Tuning a minibinder against a NIPSNAP protein

The starting design is a helical minibinder of 90 residues that rests its first helix and a long loop against a NIPSNAP protein from Propionibacteriales. The structures and binding changes described here are computational predictions, not observations.

Target sequence: MFFRCDRYVVVDGKADAFTAFFTRHVLPVREKYGARLVGRWQTEDEVEVLVIWAYESRQAAEEADRLVEQDPATAEARAFLERYLEPICVEQAQLPLYSTVPLGQTALRGLAFR

Starting binder sequence: MTSEEIAQLMYIILEAIAQHSALIGSGKKISKKQFKKLKKALEEGIEAAKILEKRFRPAKENQGYSMKELREMLESDLAELEEVYKEQNS

Backbone model:
């Protein structure tokens, strides 16, 4: 099993815009290609957002990323952001987390890929 | 806190949950060495979840776990590990 940690620093005052963008344009296309959302969290000031994704394997995560980038919904999401000429995020980072456990042996609710 | 520090704490939490599930789900007798190693991992996961719980709350419309829920899962997993080990050695 493979996890990915995505961290975003959101433009002050744009937390609701980030949530709407994430929910409408990011989450559905990632789930379409086999990503499972572990959770999405934010700091009390709403500036920092943490997202954890789970995948069957590192290879599945890499394939999902390729498919997401090729999906027309991703191009539509990118075009949508460009029309407003305003950034939603000032920073983002993507960090892999490697599990030593084979996929079929976890009972994480919502992450059970058995 | 850096992205790397956050990621490491999340790794500790998620790996402990996954390792517990794999060991319990195997149905095999748990050795003393396996028990001590997994207990320590779960305890470290609980402490990692407490740290993240202080800094992070569920985002609006979160469709996944809260940090509190992850900590409670770890605490439940630790209790289950102890119960299963006790039963296997009674």
């Amino acid at each position: 099993m493979f996890f990915r940690c995505d961290r975003y620093v959101v433009v002050d005052g744009k937390a609701d815009a980030f949530t709407a963008f994430f929910t409408r344009h990011v989450l559905p296309v990632r789930e379409k290609y086999g990503a499972r959302l572990v959770g999405r969290w934010q700091t009390e000031d709403e500036v920092e957002v943490l997202v954890i994704w789970a995948y069957e394997s590192r290879q599945a995560a890499e394939e999902a990323d390729r498919l997401v980038e090729q999906d027309p919904a991703t191009a539509e999401a990118r075009a949508f952001l460009e029309r407003y000429l305003e950034p939603i995020c000032v920073e983002q980072a993507q960090l892999p987390l490697y599990s030593t456990v084979p996929l079929g042996q976890t009972a994480l609710r919502g992450l059970a890929f058995r | 806190m850096t992205s790397e520090e956050i990621a490491q704490l999340m790794y500790i939490i998620l790996e402990a949950i996954a390792q517990h599930s794999a060991l319990i789900g195997s149905g095999k007798k748990i050795s003393k060495k396996q028990f001590k190693k997994l207990k320590k991992a779960l305890e470290e996961g609980i402490e990692a979840a407490k740290i993240l719980e202080k800094r992070f709350r569920p985002a609006k419309e979160n469709q996944g776990y809260s940090m509190k829920e992850l900590r409670e899962m770890l605490e439940s997993d630790l209790a289950e590990l102890e119960e299963v080990y006790k039963e296997q050695n009674s």

The binder's first helix lays Ala7, Met10, Tyr11 and Leu14 across the target's strands, meeting Phe3, Cys5, Leu50, Ile52 and Leu97. The binder's loop, from Phe56 to Tyr65, forms backbone hydrogen bonds with the target's strand from Val38 to Gln42. Each mutant is made from the running best, initially this design, and all mutations are in the binder.

The first mutant combines I24L and K60P. The binder's Ile24 has no steady target contact, while Lys60 forms a salt bridge with the target's Asp16 and bonds through its backbone to Arg40 and Gln42. This variant is predicted to gain affinity and becomes the running best. Leu24 stays out of contact, and Pro60 keeps only the Arg40 bond. Proline restricts backbone motion and may hold the loop in its binding shape, though neither mutation is tested alone.

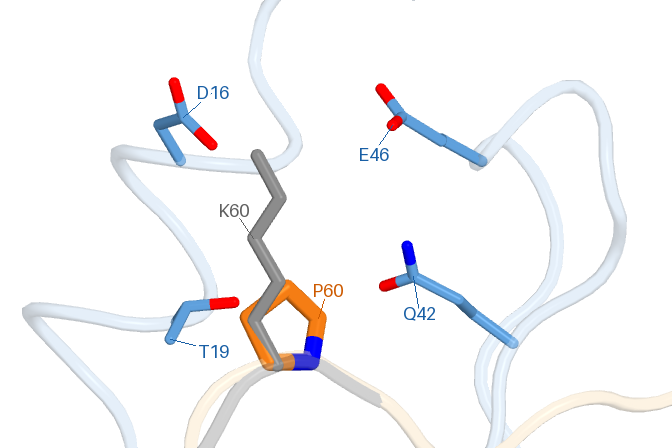
K60P near the target's Asp16, Thr19, Gln42 and Glu46, with the old side chain gray, the new one orange and target residues blue. Each close-up shows one of several predicted models, with close polar atoms joined by dashes; some don't hold up in repeat predictions, and the text doesn't count them.

M10R and I17E alter the first helix, where Met10 lies against the target's Trp41, Leu50 and Ile52, and Ile17 against its Leu111. After these mutations, the predicted affinity is much lower. Arg10 loses the target's Trp41, and Glu17 only grazes its Ala107 and Arg109. Charged groups are costly to strip of water, and these nonpolar surfaces probably offer little in return.

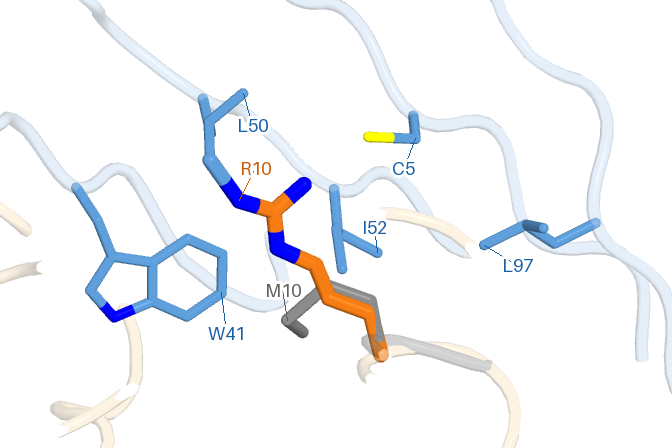
M10R with the target's Cys5, Trp41, Leu50, Ile52 and Leu97.

Next come A18L and Q63R. The binder's Ala18 touches the target's Val101, and Gln63 brushes its Leu27 and Leu37. The binder is now expected to hold on more tightly than the running best does, so both mutations are kept. Leu18 reaches the target's Met1, Phe3, Val101 and Ala107, apparently filling space that alanine leaves empty. Arg63 lies along the target's Leu27 and forms a salt bridge with Glu31. Either could supply the gain.

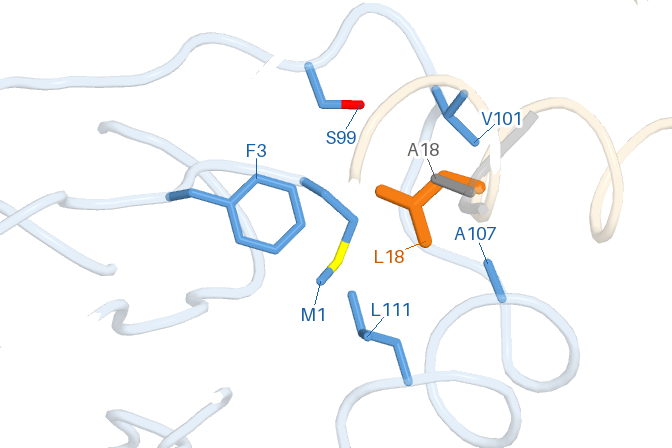
A18L among the target's Met1, Phe3, Val101, Ala107 and Leu111.

L14A and R57A shorten two side chains. The binder's Leu14 contacts the target's Phe3 and Leu111, and Arg57 pairs backbone to backbone with its Gln42. This variant loses a great deal of predicted affinity. Ala57 preserves the backbone bond, but Ala14 reaches only the target's Phe3. A gap in the nonpolar packing is a plausible cause, though the missing arginine may also count.

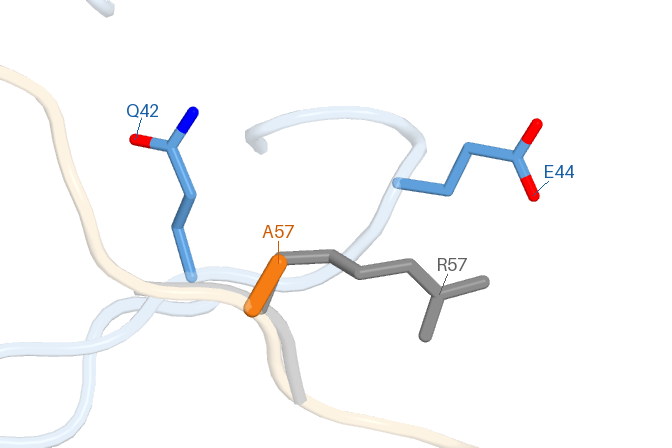
R57A beside the target's Gln42 and Glu44.

L14R revisits that leucine by the target's Phe3 and Leu111, while E69N replaces a glutamate that forms a salt bridge with its Arg114. The computed affinity is far lower afterward. Arg14 stays by the target's Phe3 and bonds to the Met1 backbone, Asn69 has no steady contact, and the whole binder shifts. Both replacements of Leu14 give up the target's Leu111, suggesting that this site needs nonpolar bulk, although the lost salt bridge could contribute here.

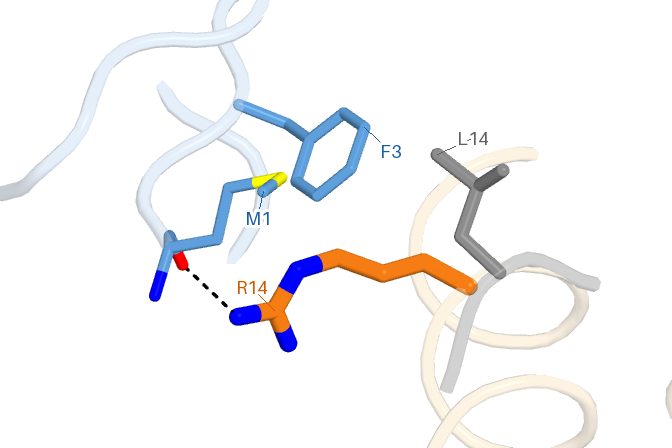
L14R with the target's Met1 and Phe3, the old binder overlaid on the new pose.

Y11W, E61A and D77N arrive together. The binder's Tyr11 rests on the target's Leu97, Glu61 skims its Thr23, and Asp77 has no steady contact. In the model, this binder grips more tightly than the running best and takes its place. Trp11 keeps the target's Leu97 and adds a hydrogen bond to the Tyr98 backbone, as its ring NH allows. Ala61 settles against the target's Phe22, while Asn77 remains out of contact. Both new interactions may help.

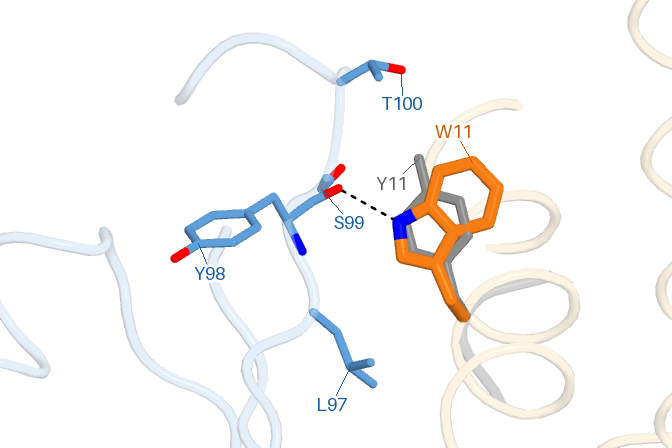
Y11W beside the target's Leu97, Tyr98, Ser99 and Thr100.

The next mutant carries W11K, S21A and A59P. Besides Trp11's contacts with the target's Leu97 and Tyr98, these affect Ser21, which bonds to the target's Thr106 and Gly110 backbones, and Ala59, which pairs with its Arg40 backbone. The variant is predicted to lose much of its affinity. Lys11 and Ala21 hardly reach the target, and Pro59 loses the backbone pairing. Proline has no amide hydrogen to donate and alanine no hydroxyl, so several missing hydrogen bonds probably add up.

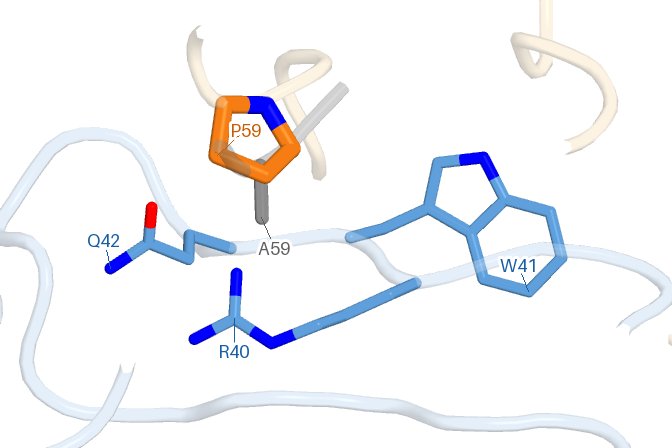
A59P against the target's Arg40, Trp41 and Gln42.

P58I and Y65M both fall in the loop. The binder's Pro58 only skirts the target, whereas Tyr65 bonds to its Val38, Trp41 and Ala112 and lies against Leu111 and Ala112. After the pair, the modelled affinity is lower. Ile58 remains peripheral, and Met65 keeps only its backbone bond to the target's Trp41. The tyrosine may be needed to tie the target's strand to its tail.

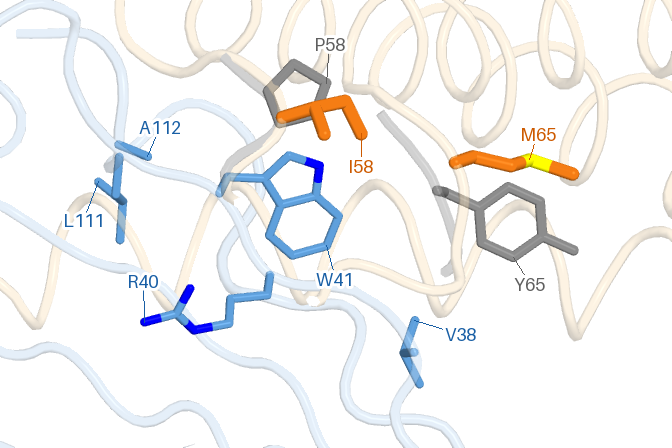
Y65M and P58I with the target's Val38, Arg40, Trp41, Leu111 and Ala112.

In A7F with P60D, the binder's Ala7 starts against the target's Cys5 and Leu95, and Pro60 bonds through its backbone to Arg40. The mutant is predicted to hold on far more loosely than the running best. Phe7 spreads onto the target's Asp6, Arg7, Leu50 and Ala93, but extra contact can mean crowding. Asp60 keeps the backbone bond while placing a negative charge near the target's Asp16, where repulsion is likely.

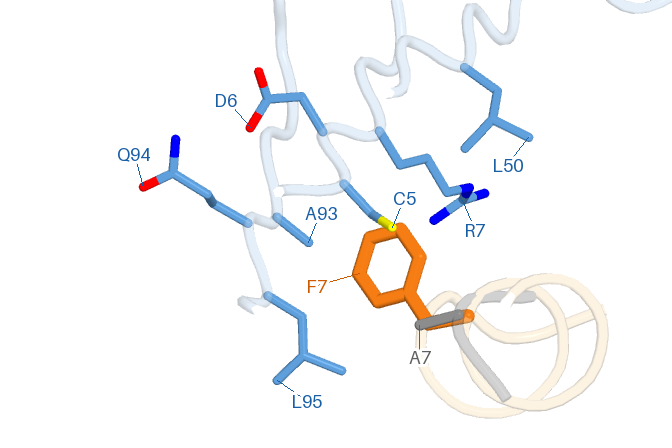
A7F among the target's Cys5, Arg7, Leu50, Ala93 and Leu95.

P60A and G64A replace loop residues whose backbones bond to the target's Arg40 and Arg114, respectively. This variant loses affinity in the prediction. Ala60 retains its bond, but Ala64 trades its own for contact with the target's Val38, and the binder's Tyr65 no longer pairs with that valine. Proline and glycine have unusual backbone preferences, so alanine at either position could distort the loop.

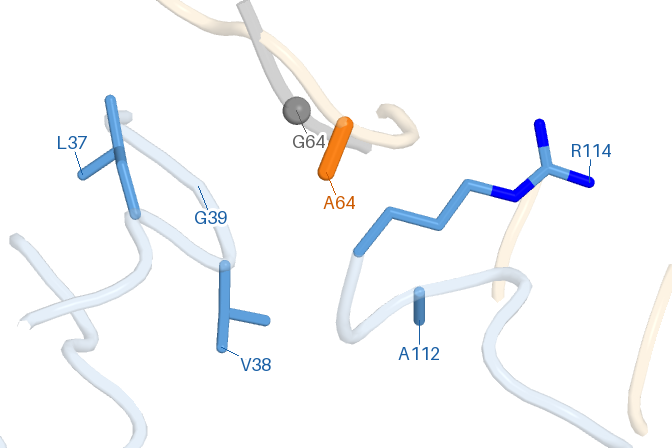
G64A near the target's Leu37, Val38, Gly39, Ala112 and Arg114.

S3K, R55L and N62D follow. The binder's Ser3 hydrogen-bonds to the target's Arg7, Arg55 forms a salt bridge with its Glu48, and Asn62 touches its Gly39 and bonds to the Arg40 backbone. The predicted affinity is lower after these mutations. Lys3 moves to the target's Ala93 and Leu95, Leu55 makes little contact, and Asp62 keeps Arg40 but loses Gly39. The vanished polar links of Ser3 and Arg55 may explain the decline.

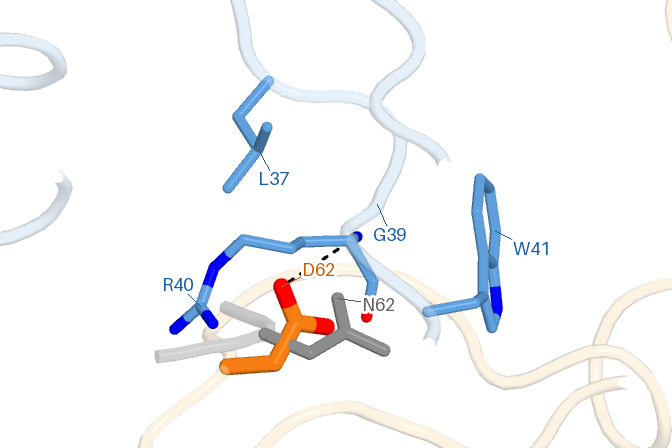
N62D beside the target's Leu37, Gly39, Arg40 and Trp41.

E15N comes with P60K. The binder's Glu15 hydrogen-bonds to the target's Ser99 and Thr100, and Pro60 holds its backbone bond to Arg40. The binder is expected to hold on more loosely than the running best does. Asn15 scarcely meets the target's Thr100 and Val101. Lys60 regains the salt bridge with the target's Asp16, which apparently cannot offset the lost hydrogen bonds, the lost proline or both.

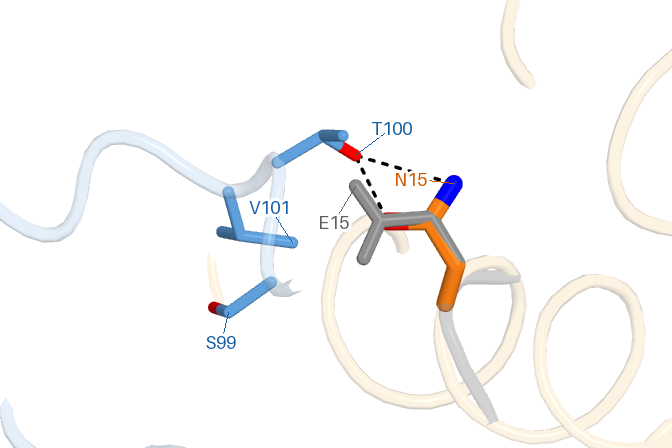
E15N near the target's Ser99, Thr100 and Val101.

W11F and A59R change the tryptophan by the target's Leu97 and Tyr98 and the alanine tucked against its Arg40, Trp41 and Gln42. This variant suffers a large loss of predicted affinity. Phe11 touches the same residues but cannot make the hydrogen bond. Arg59 has no steady contact, and the binder's Pro60 and Asn62 also lose their bonds to the target's Arg40. The long side chain probably pries the loop off the strand.

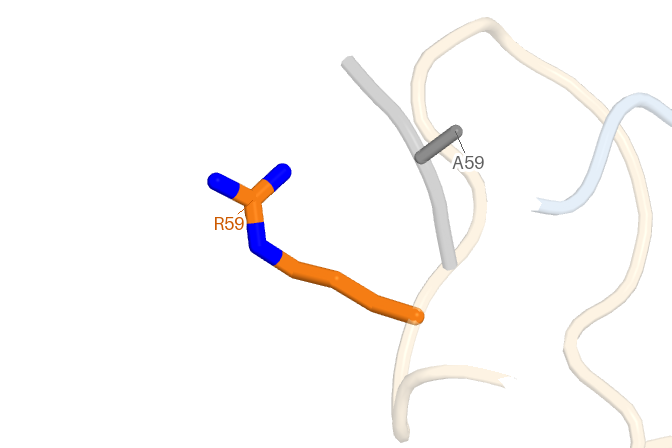
A59R with the old binder overlaid on the new pose and no target residue close enough to draw.

E15D and Q19I alter the glutamate bonded to the target's Ser99 and Thr100 and a glutamine at the fringe of its Thr100 and Val101. The computed affinity is about the same, and the running best stands. Asp15 loses the target's Ser99 but still bonds to the side chain and backbone of Thr100, while Ile19 stays marginal. Set beside Asn15, this suggests that an acid gripping the threonine is what matters.

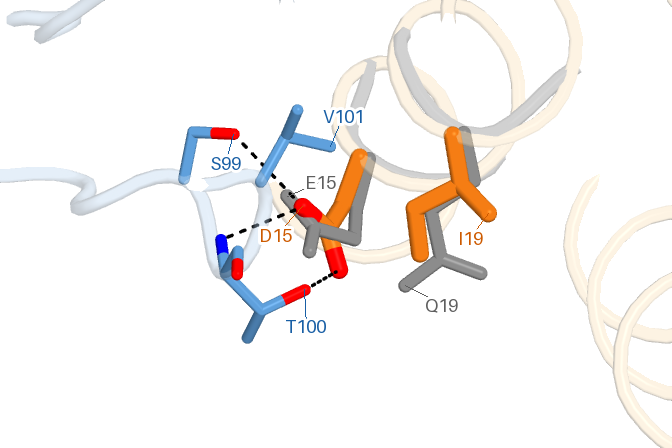
E15D and Q19I beside the target's Ser99, Thr100 and Val101.

L18K and R55Y replace the leucine nestled among the target's Met1, Phe3, Val101 and Ala107 and the arginine paired with its Glu48. The modelled hold is looser than that of the running best. Lys18 exchanges its nonpolar contacts for a bond to the target's Met1 backbone, and Tyr55 forms no salt bridge. Lysine seems poorly suited to this greasy patch, though either loss could be responsible.

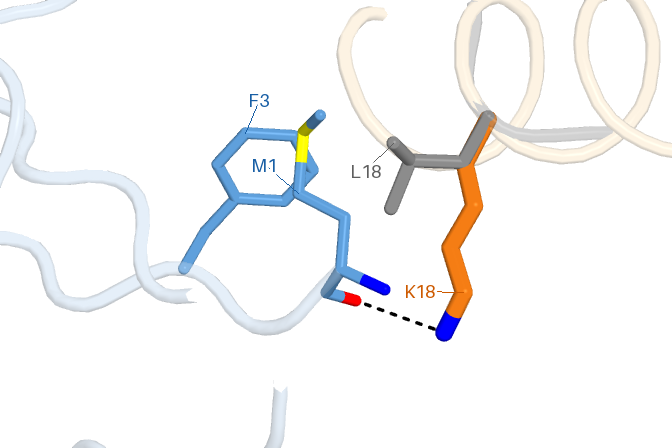
L18K with the target's Met1 and Phe3, the old binder overlaid on the new pose.

Y65A removes the ring lying against the target's Leu111 and Ala112, while L70E changes a leucine just within reach of its Trp41. This variant is predicted to lose affinity. Glu70 gains a salt bridge with the target's Arg114, but Ala65, like Met65, keeps only the backbone bond to Trp41. The recurring pattern points toward the tyrosine as an anchor.

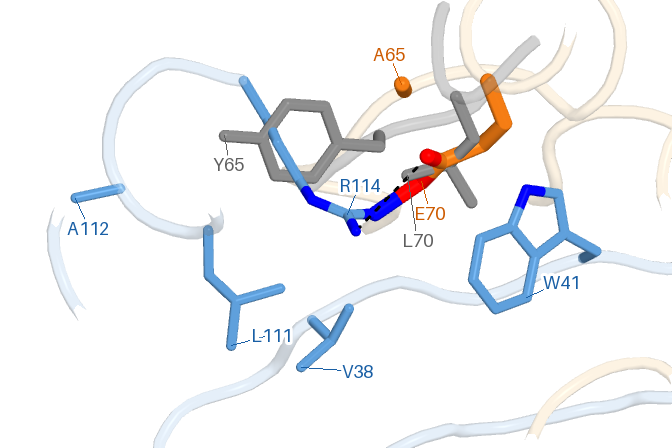
Y65A and L70E with the target's Val38, Trp41, Leu111, Ala112 and Arg114.

A7V, G25E and A59H enlarge three small residues. The binder's Ala7 meets the target's Cys5 and Leu95, Gly25 grazes its Arg109, and Ala59 pairs with its Arg40 backbone. Afterward, the predicted affinity is much lower. Val7 adds the target's Leu97, and Glu25 leans on its Arg109. His59 turns to the target's Gln42 and Glu46, and the backbone bonds of binder residues 57, 59 and 60 disappear. Bulk at position 59 again seems to unseat the loop.

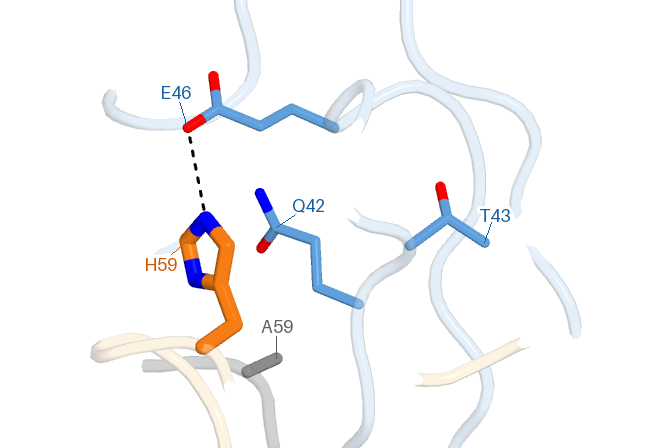
A59H near the target's Gln42, Thr43 and Glu46, the old binder overlaid on the new pose.

M10F and P60F replace the methionine on the target's Leu50 and Ile52 and the proline bonded to its Arg40. The binder is computed to hold on much more loosely than the running best. Phe10 adds the target's Trp41, and Phe60 reaches its Thr19, Phe22, Leu27 and Leu37. However, both Phe60 and the binder's Asn62 lack the former hydrogen bonds to the target's Arg40. The rings may win their contacts by displacing the loop.

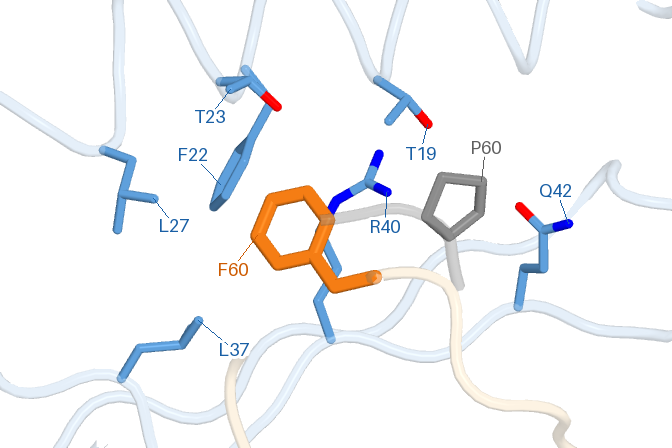
P60F among the target's Thr19, Phe22, Leu27, Leu37 and Arg40.

S3R and A61I change the serine bonded to the target's Arg7 and the alanine against its Phe22. This variant loses predicted affinity. Arg3 forms a salt bridge with the target's Glu91 and touches Ala93 and Leu95, but gives up Arg7, as Lys3 does. Ile61 loses the target's Phe22 and makes only glancing contacts. Both sites may prefer small residues.

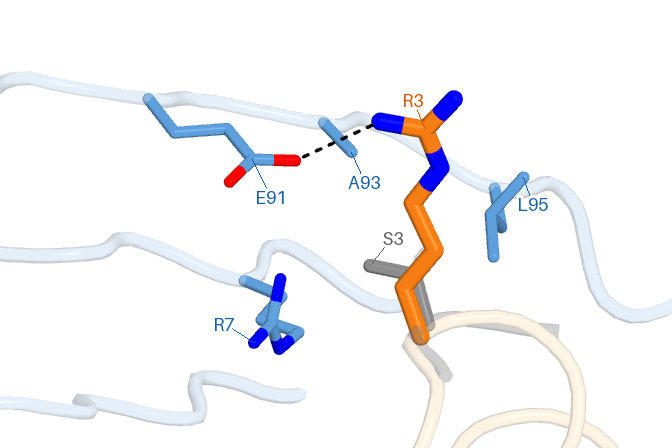
S3R with the target's Arg7, Glu91, Ala93 and Leu95.

The best design overall carries Y11W, A18L, I24L, K60P, E61A, Q63R and D77N. Its interface is modelled with confidence, and its predicted binding is far better than that of the start.

Final binder sequence: MTSEEIAQLMWIILEAILQHSALLGSGKKISKKQFKKLKKALEEGIEAAKILEKRFRPAPANRGYSMKELREMLESNLAELEEVYKEQNS

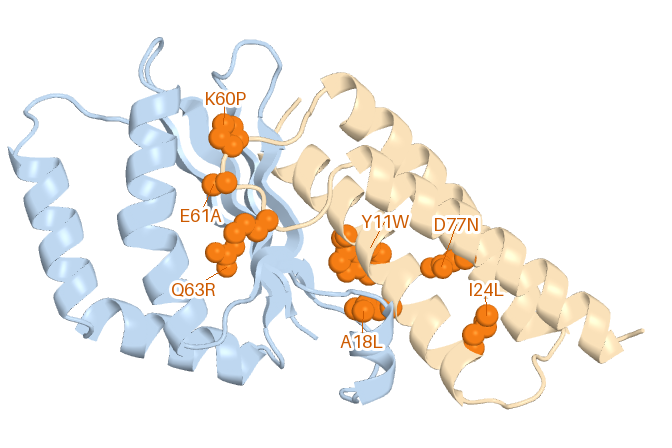
The final complex, with the target pale blue, the binder pale orange and side chains that differ from the start as orange spheres.

Because the mutations come in groups, the preferences at single positions remain inferences. Along the binder's first helix, the predictions favor nonpolar side chains of fitting size: Ala7, Met10, Leu14, Ile17 and Leu18, covering the target's Phe3, Cys5, Leu50, Ile52, Val101 and Leu111. Around them, they favor Trp11 bonded to the target's Tyr98, an acid at binder position 15 for the target's Thr100, and serines at binder positions 3 and 21.

In the loop, the predictions favor intact backbone pairing with the target's strand from Val38 to Gln42, supported by the binder's Ala59, Pro60, Ala61, Gly64 and Tyr65. The binder's Arg55, Arg63 and Glu69 supply flanking salt bridges to the target's Glu48, Glu31 and Arg114. The predictions argue against charges on the nonpolar helix face, an acid near the target's Asp16, proline at binder position 59, and bulky side chains that add contacts at the expense of the loop's backbone hydrogen bonds.